# Minibinder mutations against MraZ

The target was the transcriptional regulator MraZ from Bacteroidota. Its site was a patch of aromatic and aliphatic side chains, mostly on helices and loops, bordered by charged residues.

Target sequence: MQLLGEYDCRVDSKGRMRLPTALLDQLQQLGADEFVINRGFEKYLTLYPKSIWEGITRDINRLNVYDKQHREFLRYFFRGAQPVVLDSAGRILVNKRLLDYAGIAKDVILSAVNDRIEIWDKAEYERQLEQEPEDFSDIAQAVMGNRPLGQVTDDTEP

Starting binder, 67 residues in three helices: MSELVKEMREALAQLVKTAKKRSPDGKLNENQQELVKILKGMAAEAENGELSDEDIEIFIRFLKIMQ

Structure prediction before any mutation:
């Protein structure tokens, strides 16, 4: 299942954010109103539709629990994961610990990536785009061979 | 060494490389160091033939999620 788009969003003082209407429409078509938020590898959060999360955890739960490395991985993977649901206003509540991990203060970018949504502090998201030569290199390769993959800043013109 | 083990090693190396490039000081943060330590332990198990192909495929899928 493919989610699409990049969206501006804001977090209120209680940690609530209203998902943009275009994203809510896609999620509604998928029947997704329950989610899990987990830490990203970088300073961002990943919002998984519950069905996607359950597929991932089903795979992970097949790992050999008698192996120490697998148990450490399971502990790492599940640590801090937060179940969330959409309320009637299309909002989710993100706990303070996760917001602090991602450095999210107020302005947020929601970036759909395949079947999940990355939640970034907006300033950090823009910093990452400016400091990712491999992403720029991938865009240059696409231009040389095919169409661009998408440009999100004023400075993405070669 | 199996093709899955090579793919896992390459995915892990790429994850670390990208994270260091994106870091302001060129270093992994504590969360990243914790995960990388765990993943290196599993890579060593895979290289020693101690992981099934299914387990290796699960970790490769996870590494792609972290990208």
């Amino acid at each position: 299942m493919q989610l699409l788009g990049e969206y501006d969003c804001r977090v209120d003082s209680k940690g609530r954010m209203r998902l943009p209407t275009a994203l809510l429409d896609q999620l509604q078509q998928l029947g997704a109103d329950e989610f899990v938020i987990n830490r990203g590898f970088e300073k961002y959060l990943t919002l998984y539709p519950k069905s996607i999360w359950e597929g991932i955890t089903r795979d992970i739960n097949r790992l050999n629990v008698y192996d120490k490395q697998h148990r450490e991985f399971l502990r790492y993977f599940f640590r801090g994961a937060q179940p969330v649901v959409l309320d009637s206003a299309g909002r989710i509540l993100v706990n303070k610990r996760l917001l602090d991990y991602a450095g999210i203060a107020k302005d947020v970018i929601l970036s759909a990536v395949n079947d999940r949504i990355e939640i970034w502090d907006k300033a950090e998201y823009e910093r990452q785009l400016e400091q990712e030569p491999e992403d720029f290199s991938d865009i240059a390769q696409a231009v040389m061979g095919n169409r661009p993959l998408g440009q999100v800043t004023d400075d993405t013109e070669p | 060494m199996s093709e899955l083990v090579k793919e896992m090693r390459e995915a892990l190396a790429q994850l670390v490389k990208t994270a260091k490039k994106r870091s302001p000081d060129g270093k992994l943060n504590e969360n990243q160091q914790e995960l990388v330590k765990i993943l290196k332990g599993m890579a060593a198990e895979a290289e020693n033939g101690e992981l099934s192909d299914e387990d290796i495929e699960i970790f490769i899928r996870f590494l792609k999620i972290m990208q």

All structures and binding effects described here were predicted by computation, and none was measured.

In the starting model, binder helices 1 and 2 gathered around target F41, while helices 2 and 3 covered target F73, Y76 and F77. Each mutant was made from the best design so far, called the reference, and compared with it. Residues belong to the binder unless marked as the target's.

1. The E45R+E54D+D55Y change decreased the binder's predicted affinity. E45 had sat near the like charge of target D67, whereas R45 formed a salt bridge with it and a hydrogen bond to target Q69. The shorter D54 lost a faint contact with target R62, and Y55 lay against target L63 as D55 had. Elsewhere, R22 lost its salt bridge to target D135. No single mutation could be blamed, and the start remained the reference.

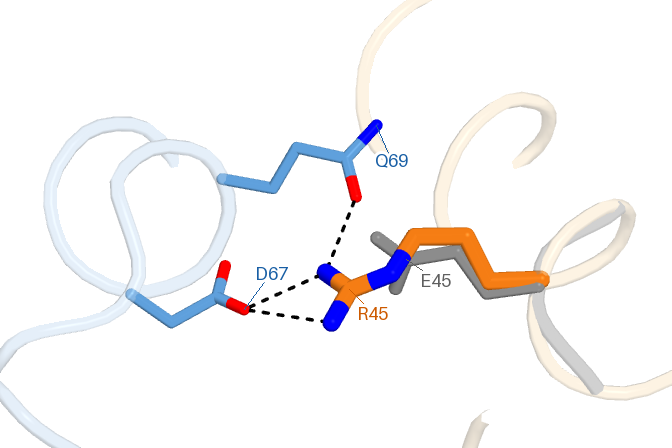
E45R near target D67 and Q69, with the old binder laid onto the new pose, the old side chain gray, the new one orange and target residues blue. In every panel, a dashed line is a polar contact in that particular model; the text goes by what most predictions agree on, which may be fewer bonds.

2. With R22K+L35Y+I58M installed, the binder was predicted to be far inferior, and it could not be placed reliably on the target. R22 had formed salt bridges with target E42, E132 and D135, L35 had sat among target F41, F73 and Y76, and I58 had rested on target D59 and L63. Lysine may not have reproduced arginine's broad polar network, and tyrosine may have crowded the aromatic cluster.

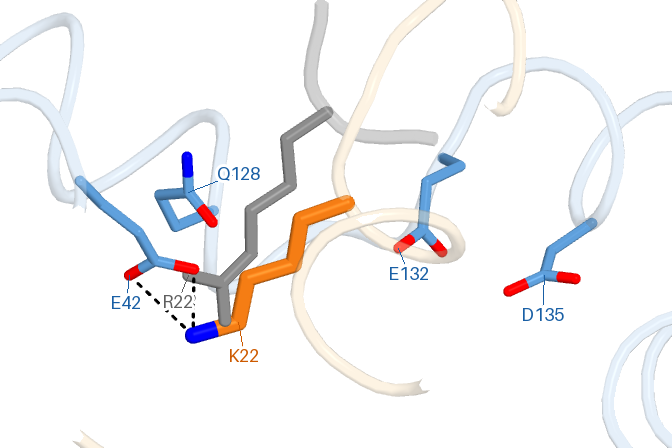
R22K with target E42, Q128, E132 and D135.

3. In the E45R+K64Y mutant, modelled binding was stronger than in the reference. R45 again replaced repulsion from target D67 with a salt bridge and hydrogen-bonded to target Q69. K64 had grazed target R116, while Y64 had no lasting partner. The charge reversal was the likelier source of the gain, though it was not isolated. The gain came despite R22 parting from target D135 and M42 from target F73. This mutant became the reference.

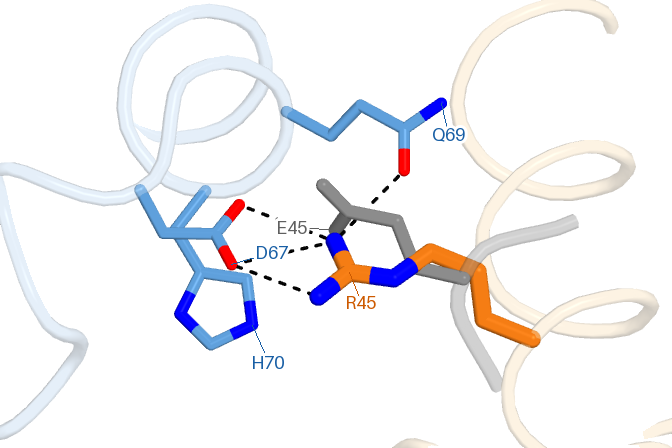
E45R beside target D67, Q69 and H70.

4. Computationally, the binder carrying V16I+K17A+P24E bound less favorably than the reference. Positions 16 and 17 had no stable hold on the target before or after. P24 had leaned on target R127, but E24 did not, and the binder adopted a different pose. Proline restricts the backbone, so its removal may have loosened the loop after helix 1.

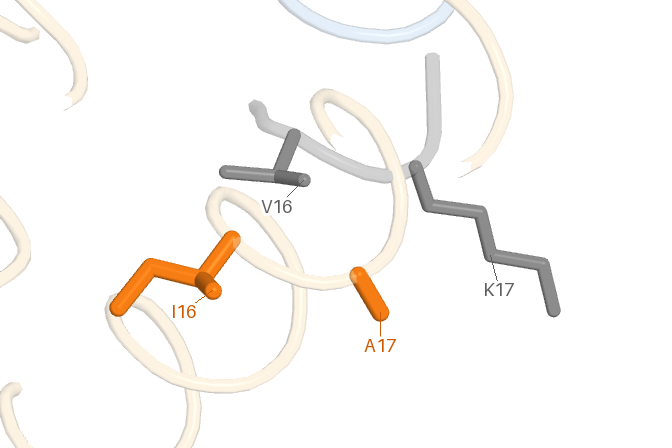
K17A and V16I, with the old binder laid onto the new pose and no target residue near enough to draw.

5. The Q14A+N31H+L35F change greatly decreased predicted affinity. N31 had hydrogen-bonded to target R39, Y76 and Y101, and H31 touched the same residues without those bonds. F35 added target F77 to leucine's partners, while A14 gave up a marginal contact with target D138. The missing hydrogen bonds offered a plausible explanation, although the larger ring at 35 could also have contributed.

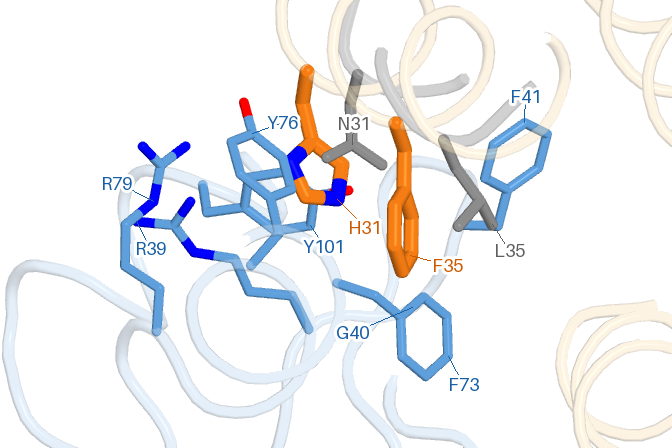
N31H and L35F among target R39, F41, F73, Y76 and Y101.

6. With L35W+F62M installed, the binder was expected to be inferior. W35 reached target F77, and the flexible M62 kept target F73 and F77 while adding target I56 and I60. Further contacts appeared, including a backbone hydrogen bond between M66 and target Y44, but E34 lost its salt bridge to target R79. Broader packing apparently did not amount to a better fit.

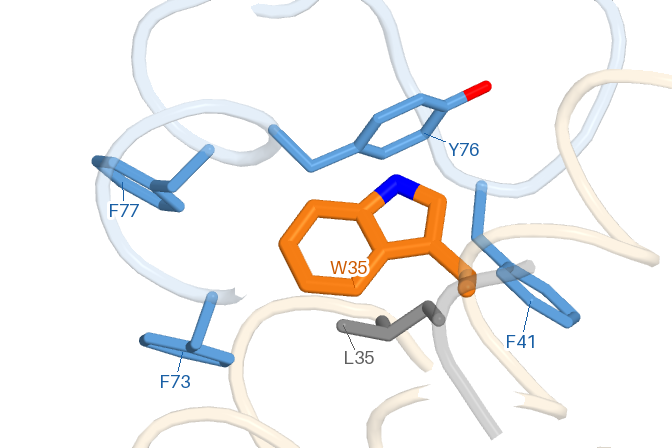
L35W with target F41, F73, Y76 and F77.

7. In the R22Q+F59L mutant, predicted binding was much weaker than in the reference, and no dependable pose emerged. Neutral glutamine could not preserve the salt bridge from R22 to target E42. Leucine also offered less surface than F59, which had lain against target L63 and F73. Either loss could have mattered.

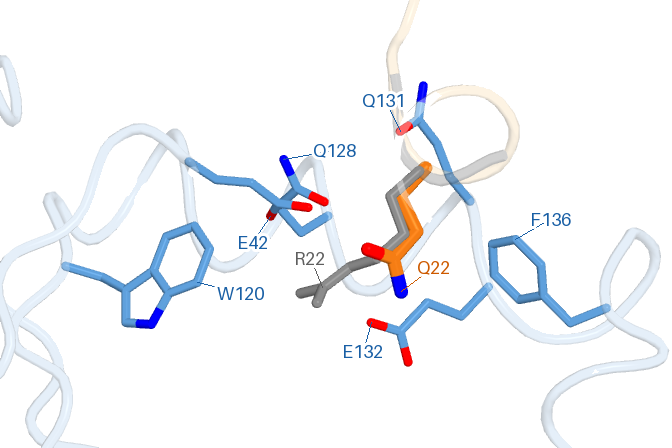
R22Q laid onto the earlier design's pose, near target E42, W120, Q128 and E132.

8. Computationally, the binder carrying L15Y+E34L bound far less favorably than the reference, and its position on the target was uncertain. L15 had contacted target F41, and E34 had rested on target Y76 while pairing with target R79. Leucine removed the charge needed for that pair, and tyrosine may have been too bulky at 15.

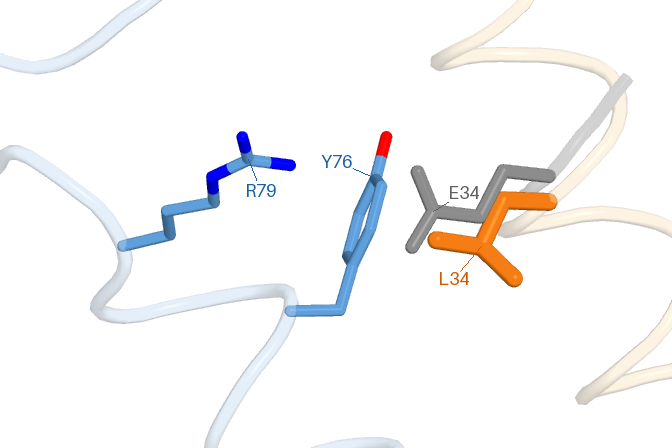
E34L beside target Y76 and R79.

9. The Q14I+L15H+N29Q change sharply lowered computed affinity. The more polar H15 only brushed target F41, where leucine had been well seated. I14 found no regular partner, although the longer Q29 made fuller contact with target K43. N31 also lost its hydrogen bond and packing with target Y76, so a weaker grip on the target's aromatic residues was a likely cause.

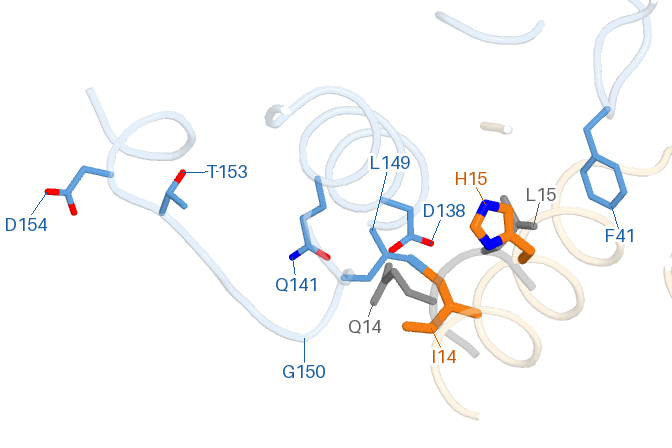
Q14I and L15H near target F41, D138 and Q141.

10. With K17A+L35F+F59W installed, the binder was predicted to be much poorer. F35 retained target F41, F73 and Y76, W59 added target H70 to target L63 and F73, and position 17 stayed out of contact. These contacts did not explain the drop, but the pose shifted, perhaps to accommodate the larger rings.

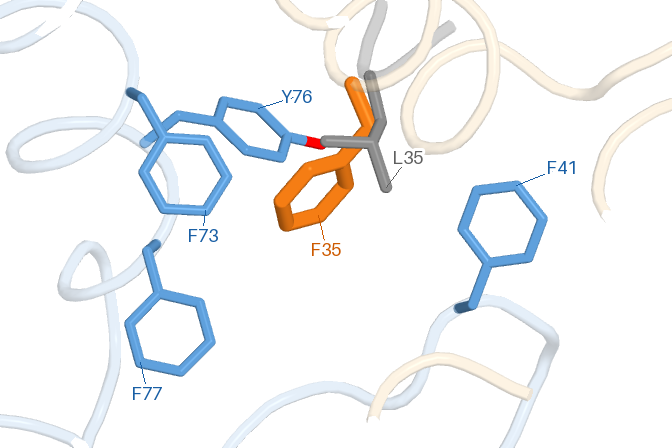
L35F among target F41, F73, Y76 and F77.

11. In the K17R+R22E+I58F mutant, modelled binding was far weaker than in the reference, with no trustworthy placement. R22E put a negative charge where arginine had paired with target E42, which would probably cause repulsion. I58F replaced a branched side chain that had fitted against target D59, I60 and L63, while K17 had held no contact to lose.

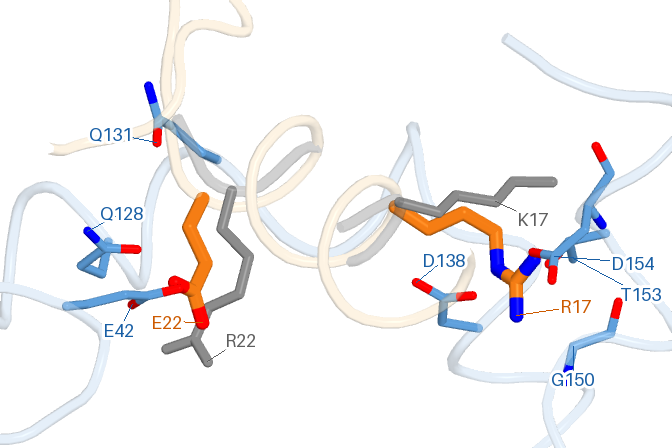
R22E and K17R laid onto the earlier design's pose, near target E42, Q128, Q131 and D138.

12. Computationally, the binder carrying T18E+R22K+N31E bound very unfavorably compared with the reference, and its pose was unresolved. T18 had no regular partner, but R22 had paired with target E42, and N31 had hydrogen-bonded to target R39, Y76 and Y101. Lysine kept the charge at 22 without arginine's geometry. Glutamate, longer than asparagine and lacking its donor group, may have fitted poorly at 31.

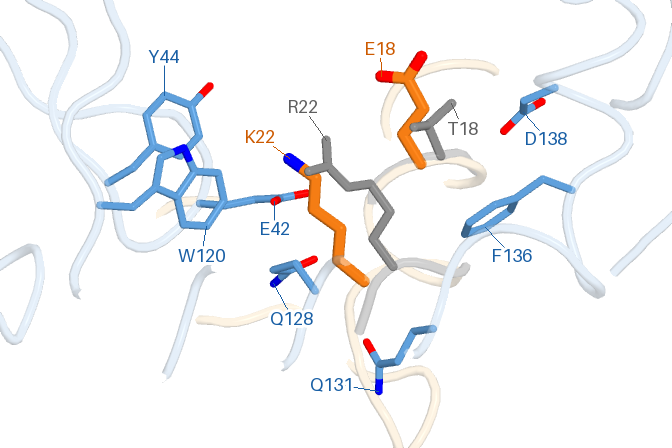
R22K and T18E laid onto the earlier design's pose, near target E42, Y44, Q128 and D138.

13. The E34K+I38A+L39F change greatly reduced predicted affinity. K34 still lay on target Y76 but faced target R79 with a like charge in place of a salt bridge. The small A38 kept target F73 and lost target E72, while F39 met target F73 as leucine had. The pose moved, breaking the hydrogen bond from R45 to target Q69 and separating F59 from target F73. Repulsion and altered packing probably both contributed.

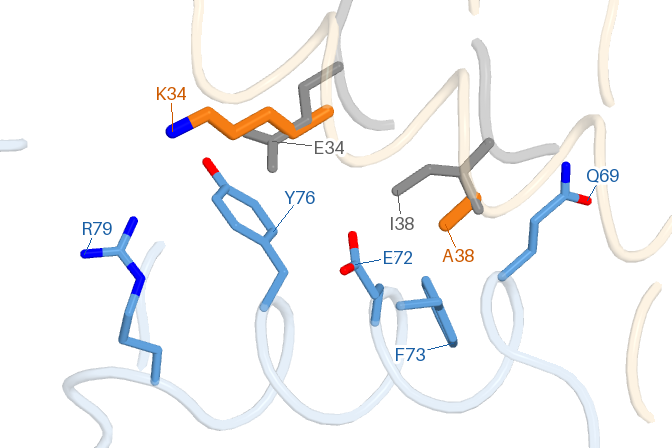
I38A and E34K with target E72, F73, Y76 and R79.

14. With K17R+M42R+L51F installed, the binder was expected to be far inferior, and it settled into no reliable pose. M42 had lain against target Q69 and H70, L51 had skimmed target H70, and K17 had been free of the target. A charged side chain at 42 or a bulkier loop residue at 51 may have disrupted this end of the interface.

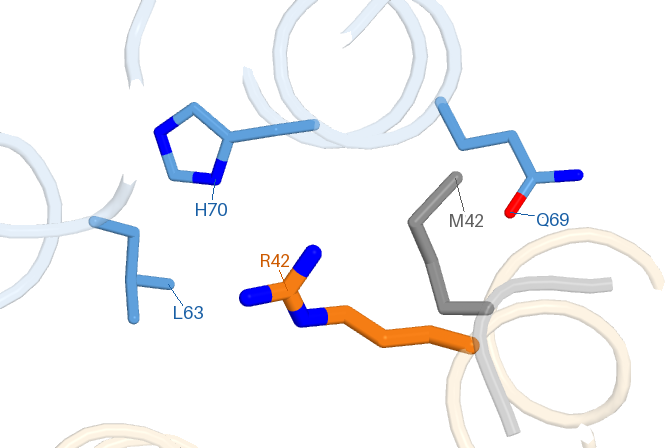
M42R near target L63, Q69 and H70.

15. In the R22M+I38L mutant, computed binding was much weaker than in the reference, and the complex could not be modelled with confidence. Methionine offered length but no charge for target E42. I38L reshaped a side chain that had touched target E72 and F73. As with earlier replacements of R22, losing arginine was the main suspect, though it was not tested alone.

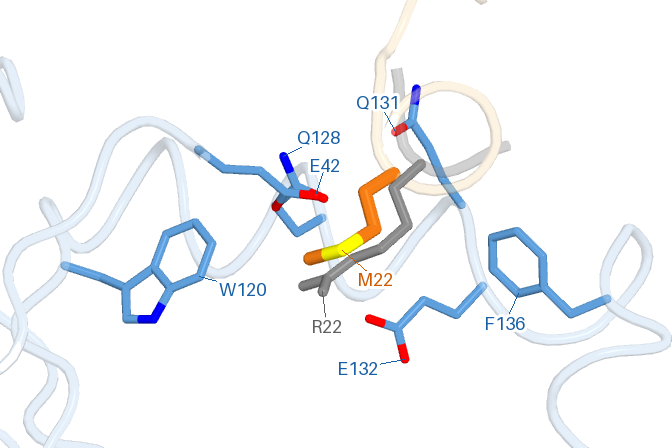
R22M laid onto the earlier design's pose, near target E42, W120, Q128 and E132.

16. Computationally, the binder carrying K17H+I58Y bound much less favorably than the reference. H17 made only glancing contact with target D138. Y58 kept target D59 and I60 but exchanged target L63 for target F73. D55 also left target L63, and P24 left target R127, suggesting that the large ring disturbed how the binder sat.

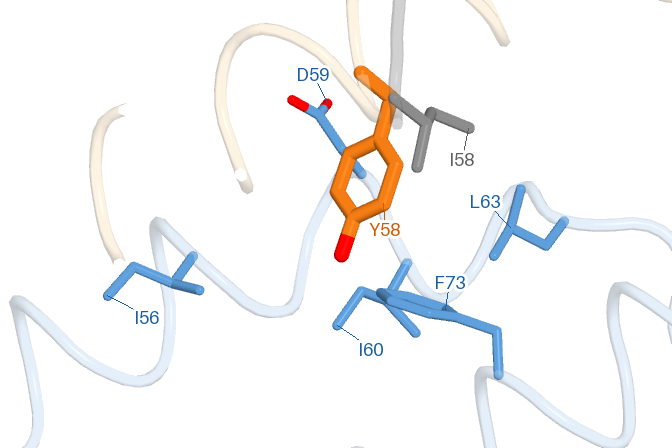
I58Y among target I56, D59, I60, L63 and F73.

17. The E10R+T18R+I65L change increased predicted affinity. L65 kept isoleucine's contact with target I56 and added packing and a backbone hydrogen bond with target R116, while F59 regained target H70. Positions 10 and 18 had no persistent contacts before or after. Leucine's shape may have suited the end of helix 3, though longer-range effects of the arginines could not be excluded. This mutant became the reference.

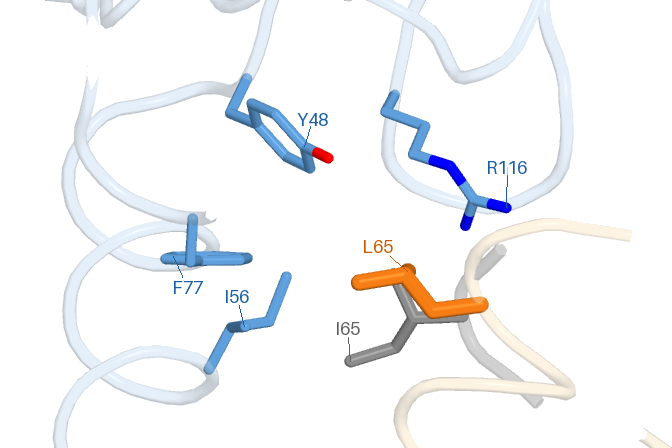
I65L with target Y48, I56, F77 and R116.

18. With A11E+M42L installed, the binder was predicted to be superior. Neither A11 nor E11 engaged the target, and L42 kept target Q69 while losing methionine's contact with target H70. The contacts did not account for the gain, although the less flexible leucine may have been easier to hold in place. Both mutations were kept.

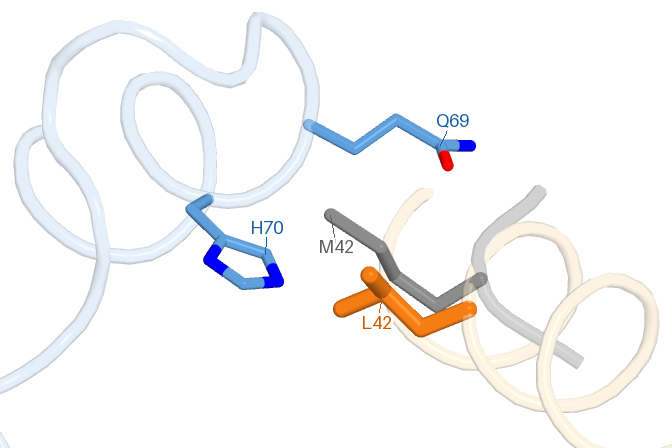
M42L beside target Q69 and H70.

Mutant 18 was the best design overall, carrying E10R+A11E+T18R+M42L+E45R+K64Y+I65L. It was predicted to bind far better than the start, and its interface was modelled with confidence.

Final sequence: MSELVKEMRRELAQLVKRAKKRSPDGKLNENQQELVKILKGLAARAENGELSDEDIEIFIRFLYLMQ

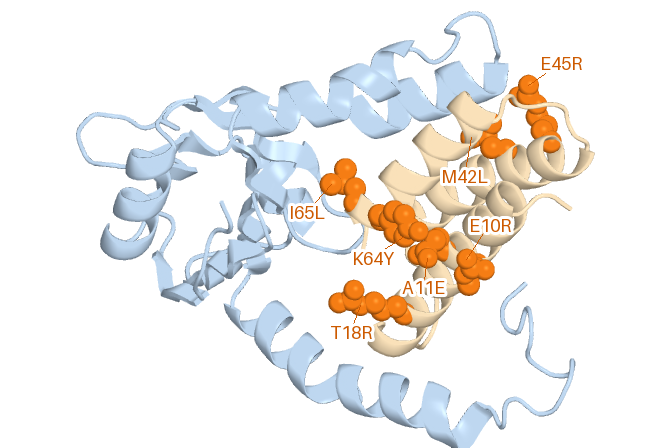
The whole final complex, with the target pale blue, the binder pale orange and side chains that differ from the start as orange spheres.

The predictions favored a closely fitted hydrophobic face over the target's aromatic patch. L15, A19, L35 and M66 surrounded target F41, while I38, L39, F59 and F62 covered target F73, and I58 met target I60 and L63. Aliphatic side chains appeared preferable at 15, 35 and 58, since every mutant with a ring at one of them fared worse, always alongside other mutations. Leucines at 42 and 65 each belonged to an improved design.

Around that face, the predictions favored matched polar partners: arginine at 22 for target E42 and E132, asparagine at 31 for target R39, Y76 and Y101, glutamate at 34 for target R79, and arginine at 45 for target D67 and Q69. R45 did not guarantee a gain, as mutant 1 showed. The main changes to avoid were replacing R22, even with lysine, giving up the hydrogen bonds of N31 or the charge of E34, and enlarging side chains that already fitted the hydrophobic patch.